Binder mutations against a Pseudomonas PepSY domain

The target is a PepSY domain-containing protein from Pseudomonas. Its site combines one face of a helix with neighbouring loops and strands, mixing nonpolar side chains with polar ones such as glutamine and threonine.

Target sequence: MWKLTIFLAALGSANLAFADAQCTRADRSTWQLESIFRSAMKQQGYRITKFRVTPGNCYEIYAFDRSSDRVELYFHPVTFALVKAEPVLRR

Starting design, a 92-residue minibinder: GLEAKIEEFEKFMKEQAKKLSPEKAKELEETVRKLVRLLREGNSSDPGHVEEFNQLAAKIVAITKSVMNEEEAITLLNFFFQLMQLKFAQDN

Predicted starting complex, target first:
């Protein structure tokens, strides 16, 4: 009976790990330049309105996609793989 | 969809392998095979899936860095973006 309380604490910790996107622990010197990233996104049809490096070491953008819909996307700074996409309201 | 993009990616990677030494080409081909298998068989809702994808992708970048010009590097990085975008869409 009382062993179940230990499992609840472990579940809570796992859920918190997903609150912040974690992209990489790789040294910053291995990251692709922001200019290369912007060129890659432009080729994909994105128009970036805001760019930042997150605490989890992601390249985060707010942008318009090819359909002119607003998107918020998180990318791995070495590989440019999409790590996370947040839903945003349509214009 | 995802399978068509995998096939385009594999074709692009075969062209890059031709520029490498036999040892590096074998390493590249093995890494690409693992990445493609991950896309076909894995589930992107698993937290480890994205991490493993990026470990394999970073290895591909490291193997190919010395034989790719800037446009080819951007093409490779766009493949990684597109593959994961399509994988997330497939798994939803």
């Amino acid at each position: 009976m009382w062993k179940l309380t230990i499992f609840l604490a472990a579940l809570g910790s796992a859920n918190l790990a997903f609150a912040d996107a974690q992209c990489t622990r790789a040294d910053r010197s291995t990251w692709q330049l922001e200019s290369i990233f912007r060129s890659a996104m432009k080729q994909q049809g994105y128009r970036i309105t805001k760019f930042r490096v997150t605490p989890g070491n992601c390249y985060e953008i707010y942008a318009f996609d090819r359909s002119s819909d607003r998107v918020e996307l998180y990318f791995h700074p070495v590989t440019f793989a999409l790590v996370k996409a947040e839903p945003v309201l349509r214009r | 969809g995802l399978e068509a993009k995998i096939e385009e990616f594999e074709k692009f990677m075969k062209e890059q392998a031709k520029k490498l030494s036999p040892e590096k080409a074998k390493e590249l081909e093995e890494t690409v095979r693992k990445l493609v298998r991950l896309l076909r068989e894995g589930n992107s809702s698993d937290p480890g899936h994205v991490e493993e994808f990026n470990q394999l992708a970073a290895k591909i970048v490291a193997i190919t860095k010395s034989v790719m010009n800037e446009e080819e590097a951007i093409t490779l990085l766009n493949f990684f973006f597109q593959l994961m975008q399509l994988k997330f869409a497939q798994d939803n």

Every structure and binding outcome here is computed, not measured.

The target's helix presents Ile36, Ala40, Gln43 and Gln44, flanked by Gln32 and Tyr46, and the stretch from Phe75 to Val83 supplies the rest of the site. The binder meets it with helices 3 and 4. Each variant is made from, and compared with, the working design, meaning the best so far. Both chains have a Phe80 at the outset, so keep the two apart.

1. Problem: Binder Phe88, on helix 4, rests against target Leu82 and Val83. What happens to binding when the binder carries Phe88Tyr? Solution: Predicted binding deteriorates, and the starting design stays. No reliable bound arrangement emerges, so we can only infer that the added hydroxyl is poorly suited to these nonpolar neighbours.

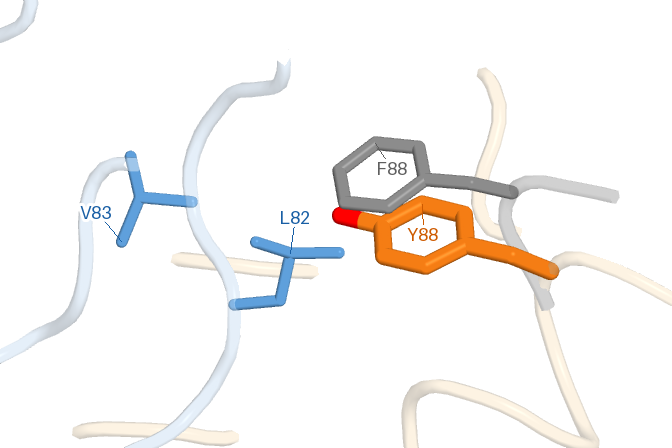
Phe88Tyr, with the old side chain in gray, the new one in orange, and target Leu82 and Val83 in blue. These views use one predicted model apiece and draw its polar contacts as dashes; the description keeps to bonds found in a majority of the models.

2. Problem: Binder Phe81, also on helix 4, sits among target Gln44, Tyr46, Phe75 and Leu82. Is Phe81Trp a gain-of-affinity mutation? Solution: No, it reduces predicted affinity, so Phe81 remains. The modelled complex is too uncertain to show new contacts, but the larger indole may not fit a space that accommodates a phenyl ring.

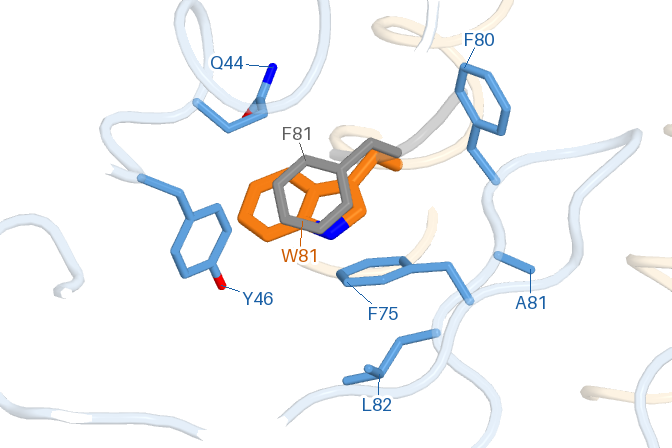
Phe81Trp among target residues including Gln44, Tyr46, Phe75 and Leu82.

3. Problem: On helix 3, binder Asn54 lies against target His76 and hydrogen-bonds to target Thr79. How does the Asn54Leu variant stack up against the working design? Solution: Behind it on predicted binding, and it is set aside. Its placement on the target is unresolved. Leucine is close to asparagine in size but has no hydrogen-bonding group, a plausible reason for the loss.

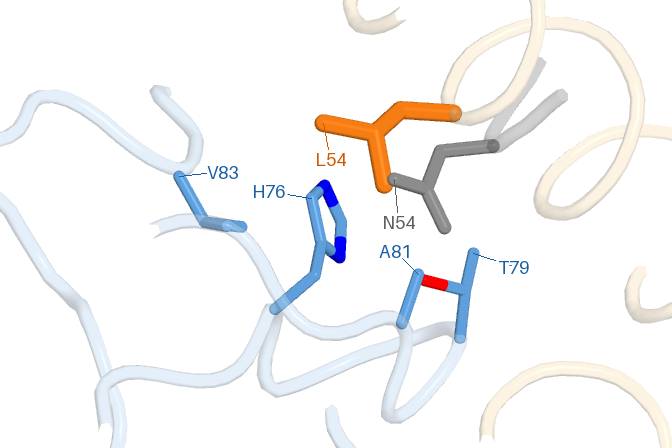
Asn54Leu beside target His76, Thr79, Ala81 and Val83.

4. Problem: Binder Asn78, on helix 4, touches target Ala40 and Gln44 and hydrogen-bonds to target Gln43 and Gln44. True or false: Asn78Ile would cost the binder some binding. Solution: False; it gains predicted binding, and Ile78 enters the working design. The hydrogen bonds go, and isoleucine lies against the same target residues. Nonpolar contact with the alanine and the glutamines' methylene groups probably outweighs surface hydrogen bonds, for which water competes.

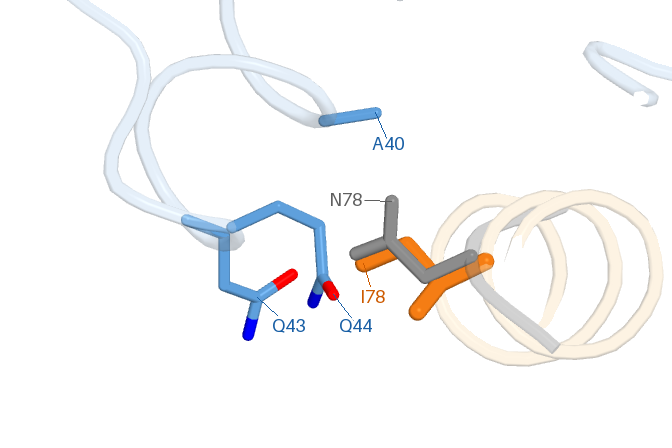
Asn78Ile with target Ala40, Gln43 and Gln44.

5. Problem: Binder Ala57, on helix 3, sets its methyl group against target Thr79. What happens to binding with Ala57Lys? Solution: It is predicted to deteriorate sharply, so alanine stays. There is no dependable model of the complex. Perhaps the chains approach too closely here for a long side chain whose charge needs water.

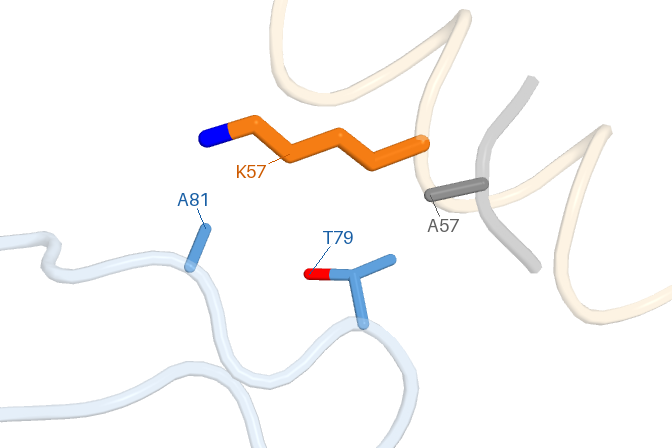
Ala57Lys near target Thr79 and Ala81.

6. Problem: Return to binder Asn54, with its contact to target His76 and hydrogen bond to target Thr79. Does Asn54Gln raise affinity? Solution: No, computed affinity falls steeply, and the variant is dropped. Its contacts cannot be assigned with confidence. Glutamine keeps the amide but carries it one carbon farther out, which suggests that reach matters as well as polarity.

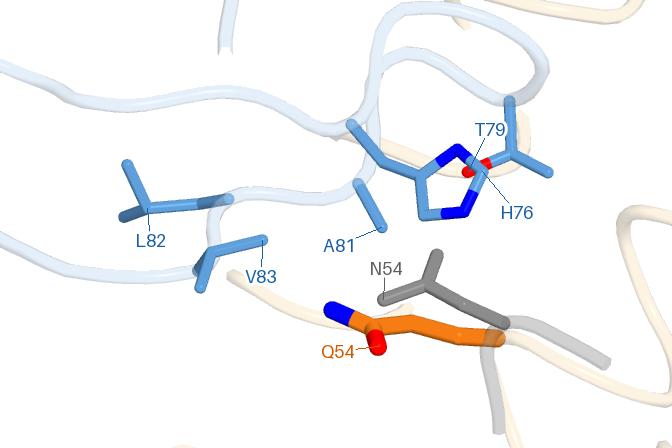
Asn54Gln with nearby target residues, including His76 and Thr79.

7. Problem: The binder's Phe80, on helix 4, covers Thr79 and Ala81 in the target's loop. How does the Phe80Leu variant compare with the working design? Solution: It is far behind on predicted binding and is not kept. No trustworthy binding geometry results. Leucine preserves the nonpolar character, but may not replace the broad contact of a flat ring.

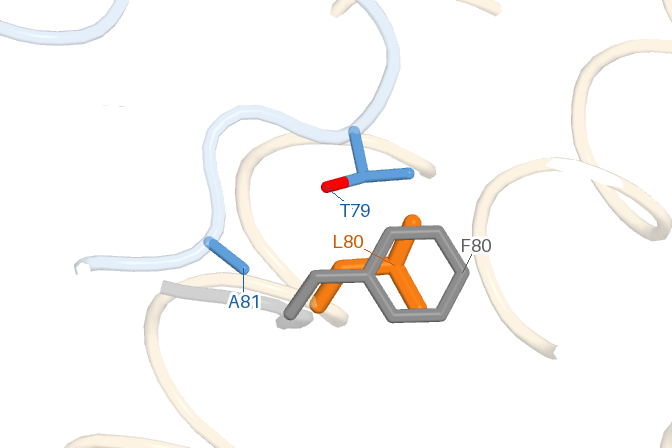
Phe80Leu beside target Thr79 and Ala81.

8. Problem: Binder Asn54 still meets target His76 and Thr79. True or false: Asn54Tyr would cost some binding. Solution: True, much of the predicted binding is lost, and asparagine stays. The variant cannot be placed reliably on the target. A bulky ring with a distant hydroxyl presumably cannot reproduce the short amide's hydrogen bond, an explanation consistent with the leucine and glutamine results.

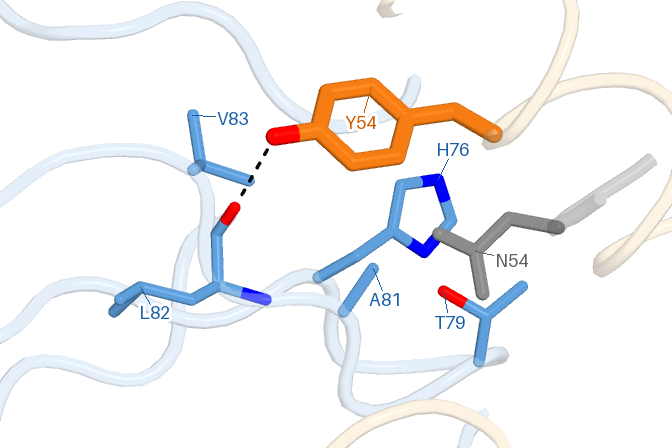
Asn54Tyr with target His76, Thr79, Ala81, Leu82 and Val83.

9. Problem: Binder Ala73, on helix 4, has no consistent contact with the target. What happens to binding when the binder carries Ala73Leu? Solution: Predicted binding improves greatly, and Leu73 joins Ile78 in the working design. Leucine only grazes target Gln32, too little to explain so large a gain. It might steady the binder's own helices, but that is conjecture.

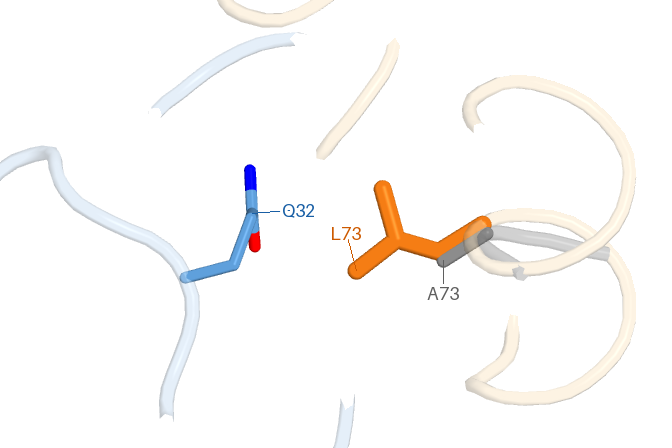
Ala73Leu near target Gln32.

10. Problem: In this new working design, binder Phe80 still lies over target Thr79 and Ala81. Is Phe80Ile a gain-of-affinity mutation? Solution: No, it greatly reduces predicted affinity and is discarded. Isoleucine reaches the same target residues, so their identity alone does not explain the drop. Its branched shape may match the loop less closely than the ring does.

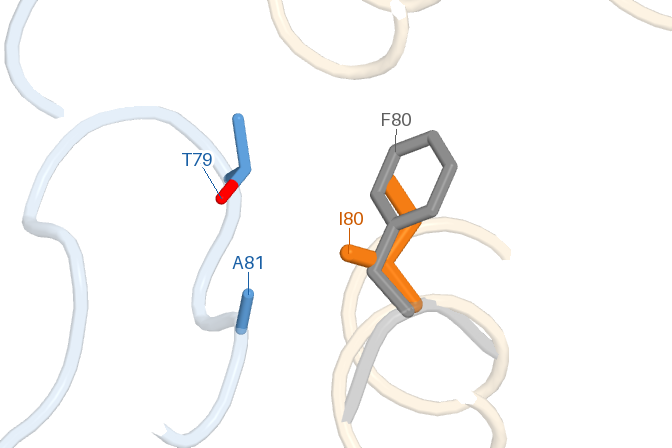
Phe80Ile with target Thr79 and Ala81.

11. Problem: Binder Leu77, on helix 4, nestles against the target's Gln32, Thr79 and Phe80. Where does the Leu77Gln variant stand against the working design? Solution: Far behind on computed binding, so leucine remains. The bound structure is uncertain. A likely cost is putting an amide, which needs hydrogen-bond partners, where a nonpolar side chain meets the target's phenylalanine.

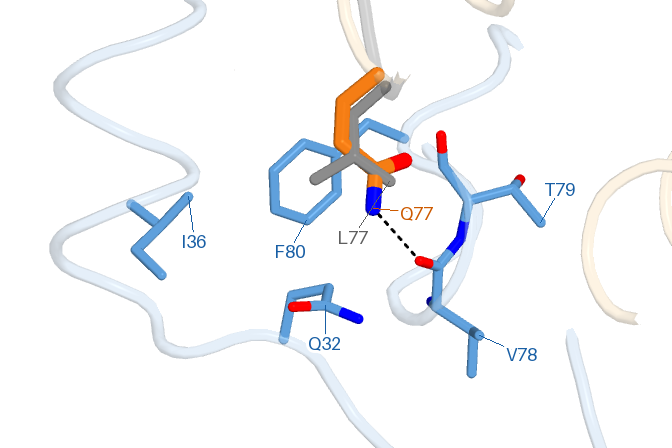
Leu77Gln among target Gln32, Ile36, Val78, Thr79 and Phe80.

12. Problem: Consider binder Phe80 again, over target Thr79 and Ala81. True or false: with Leu73 now in the binder, Phe80Leu would cost some binding. Solution: True, the predicted loss is again large, and the working design stands. This time the model can be interpreted: leucine touches target Thr79 but no longer Ala81, supporting the idea that it covers the loop incompletely.

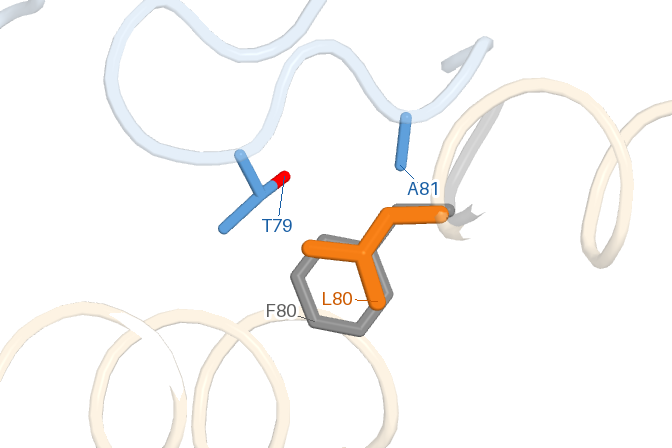
Phe80Leu shown with target Thr79 and Ala81.

13. Problem: Binder Phe53, on helix 3, leans on target Ala81. What happens to binding with Phe53Ile? Solution: It is expected to deteriorate, so Phe53 stays. Isoleucine makes no lasting contact with the target, and binder Val50 also loses touch with target Val83. The ring's reach probably helps seat this part of helix 3.

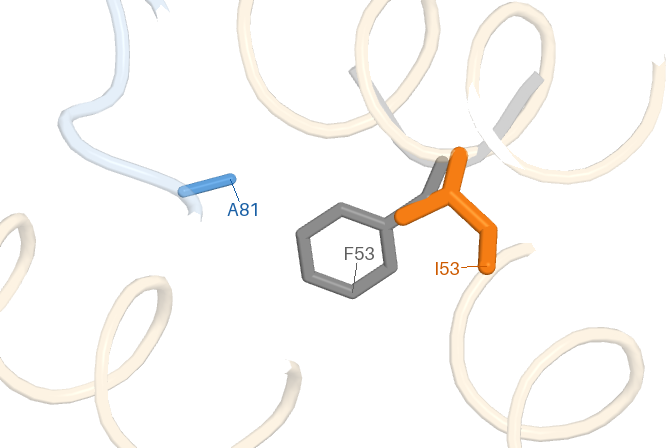
Phe53Ile beside target Ala81.

14. Problem: Stay with binder Phe53 and its contact to target Ala81. Does Phe53Arg increase affinity? Solution: No, modelled affinity drops heavily, and the mutation is not kept. Arginine finds no stable partner on the target. Binder Val50 parts from target Val83, and binder Asn54 loses its hydrogen bond to target Thr79. Length alone seems insufficient, since a charged tip offers little to an alanine methyl group.

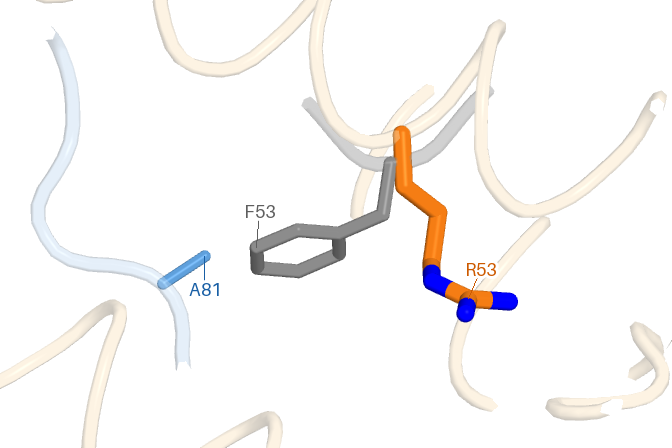
Phe53Arg beside target Ala81.

15. Problem: Binder Phe81 occupies the space lined by target Gln44, Tyr46, Phe75 and Leu82. How does the Phe81Pro variant stack up? Solution: Far behind the working design on predicted binding, so phenylalanine remains. Proline touches the target's Phe80 and Ala81 instead. The binder's Ile74 and Phe88 lose target Ile36 and Val83 respectively, and its Gln82 loses a hydrogen bond to target Gln44. Small and lacking a backbone NH, proline probably both vacates the space and distorts helix 4.

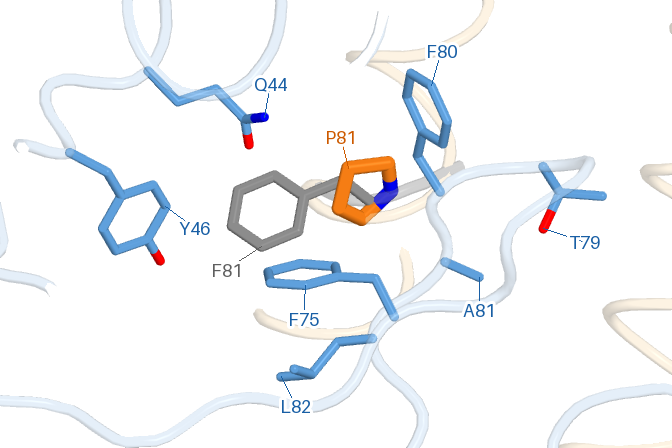
Phe81Pro with target residues including Gln44, Tyr46, Phe75, Phe80, Ala81 and Leu82.

16. Problem: Binder Phe80 lies against target Thr79 and Ala81. True or false: Phe80Asn would cost the binder some binding. Solution: False; predicted binding improves, and Asn80 enters the working design. Asparagine keeps those contacts and adds a hydrogen bond to the backbone of target Thr79, while binder Gln85 gains contact with target Leu82. Loops often leave backbone groups available for bonding. Satisfying one may more than repay the loss of the ring, an option that leucine and isoleucine side chains lack.

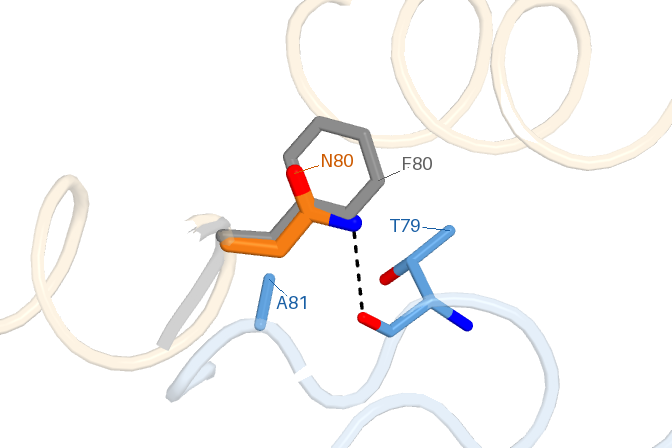
Phe80Asn with target Thr79 and Ala81.

17. Problem: Binder Gln85, on helix 4, now rests on target Leu82. What happens to binding when the binder carries Gln85Ala? Solution: Predicted binding stays about level, and the working design keeps Gln85. Alanine just brushes target Leu82, which suggests that the longer side chain's contact contributes little.

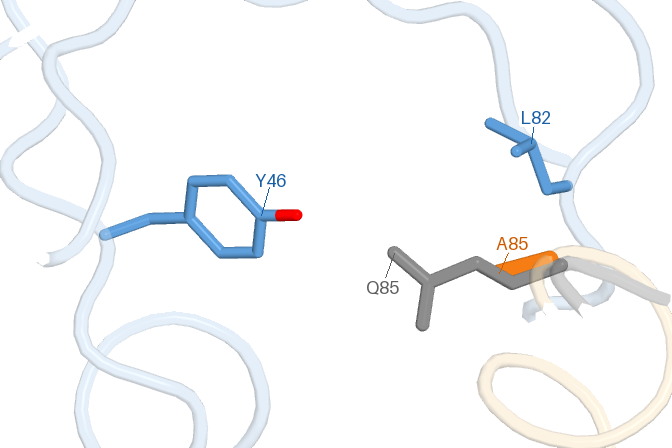
Gln85Ala near target Tyr46 and Leu82.

18. Problem: Binder Ile74, on helix 4, meets Ile36 and Ala40 on the target's helix. Is Ile74Ser a gain-of-affinity mutation? Solution: No, it reduces predicted affinity, so isoleucine stays. Serine has no persistent target contact, and the binder's Glu70 and Gln85 lose target Ile36 and Leu82 respectively. A small polar group probably leaves this nonpolar patch uncovered and loosens the seating of helix 4.

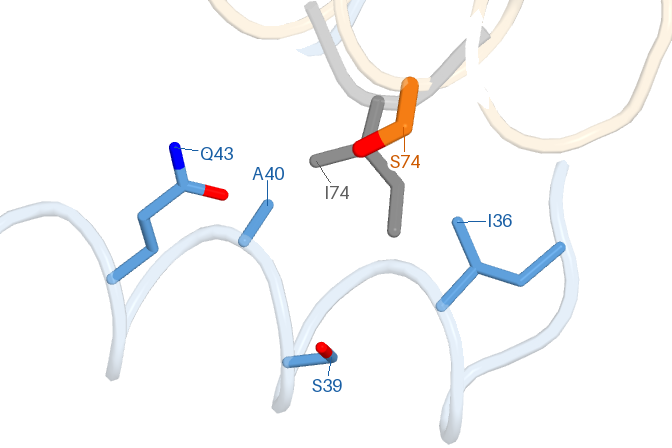
Ile74Ser with target Ile36, Ser39, Ala40 and Gln43.

The best design overall is variant 16, carrying Ala73Leu, Asn78Ile and Phe80Asn. Its predicted binding is far better than that of the starting design, and its interface is modelled with confidence.

Final sequence: GLEAKIEEFEKFMKEQAKKLSPEKAKELEETVRKLVRLLREGNSSDPGHVEEFNQLAAKIVAITKSVMNEEELITLLIFNFQLMQLKFAQDN

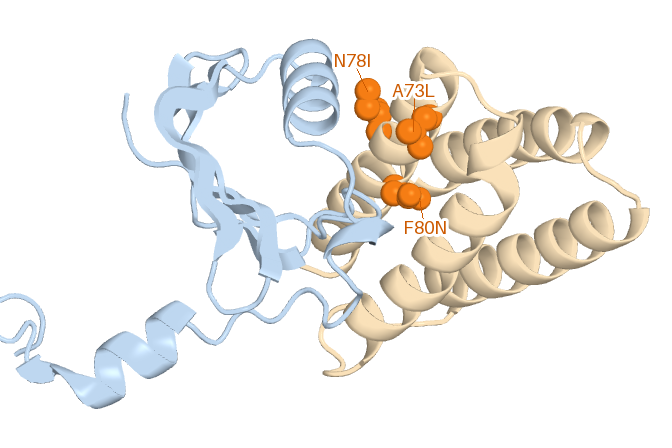
The final complex, with the target in pale blue, the binder in pale orange, and the side chains from Ala73Leu, Asn78Ile and Phe80Asn as orange spheres.

What, then, does this target want from a binder? The predictions favor nonpolar, aliphatic side chains along binder helix 4: Ile74 and Ile78 against the target's helix, and Leu77 against its loops. They also strongly favor binder Leu73, although its contacts do not reveal why. Phenylalanine is preferred at binder position 53, facing target Ala81; at 81, among target Gln44, Tyr46, Phe75 and Leu82; and at 88, facing target Leu82 and Val83.

Around target Thr79, the predictions favor compact binder side chains: alanine at 57, and asparagine at 54 and 80, where a short amide can hydrogen-bond. Binder position 85 accepts either glutamine or alanine. On the same evidence, avoid enlarging the binder's rings at 81 and 88, replacing Asn54, or putting proline at 81. Also avoid long charged side chains at 53 and 57, polar ones at 74 and 77, and branched aliphatic ones at 53 and 80.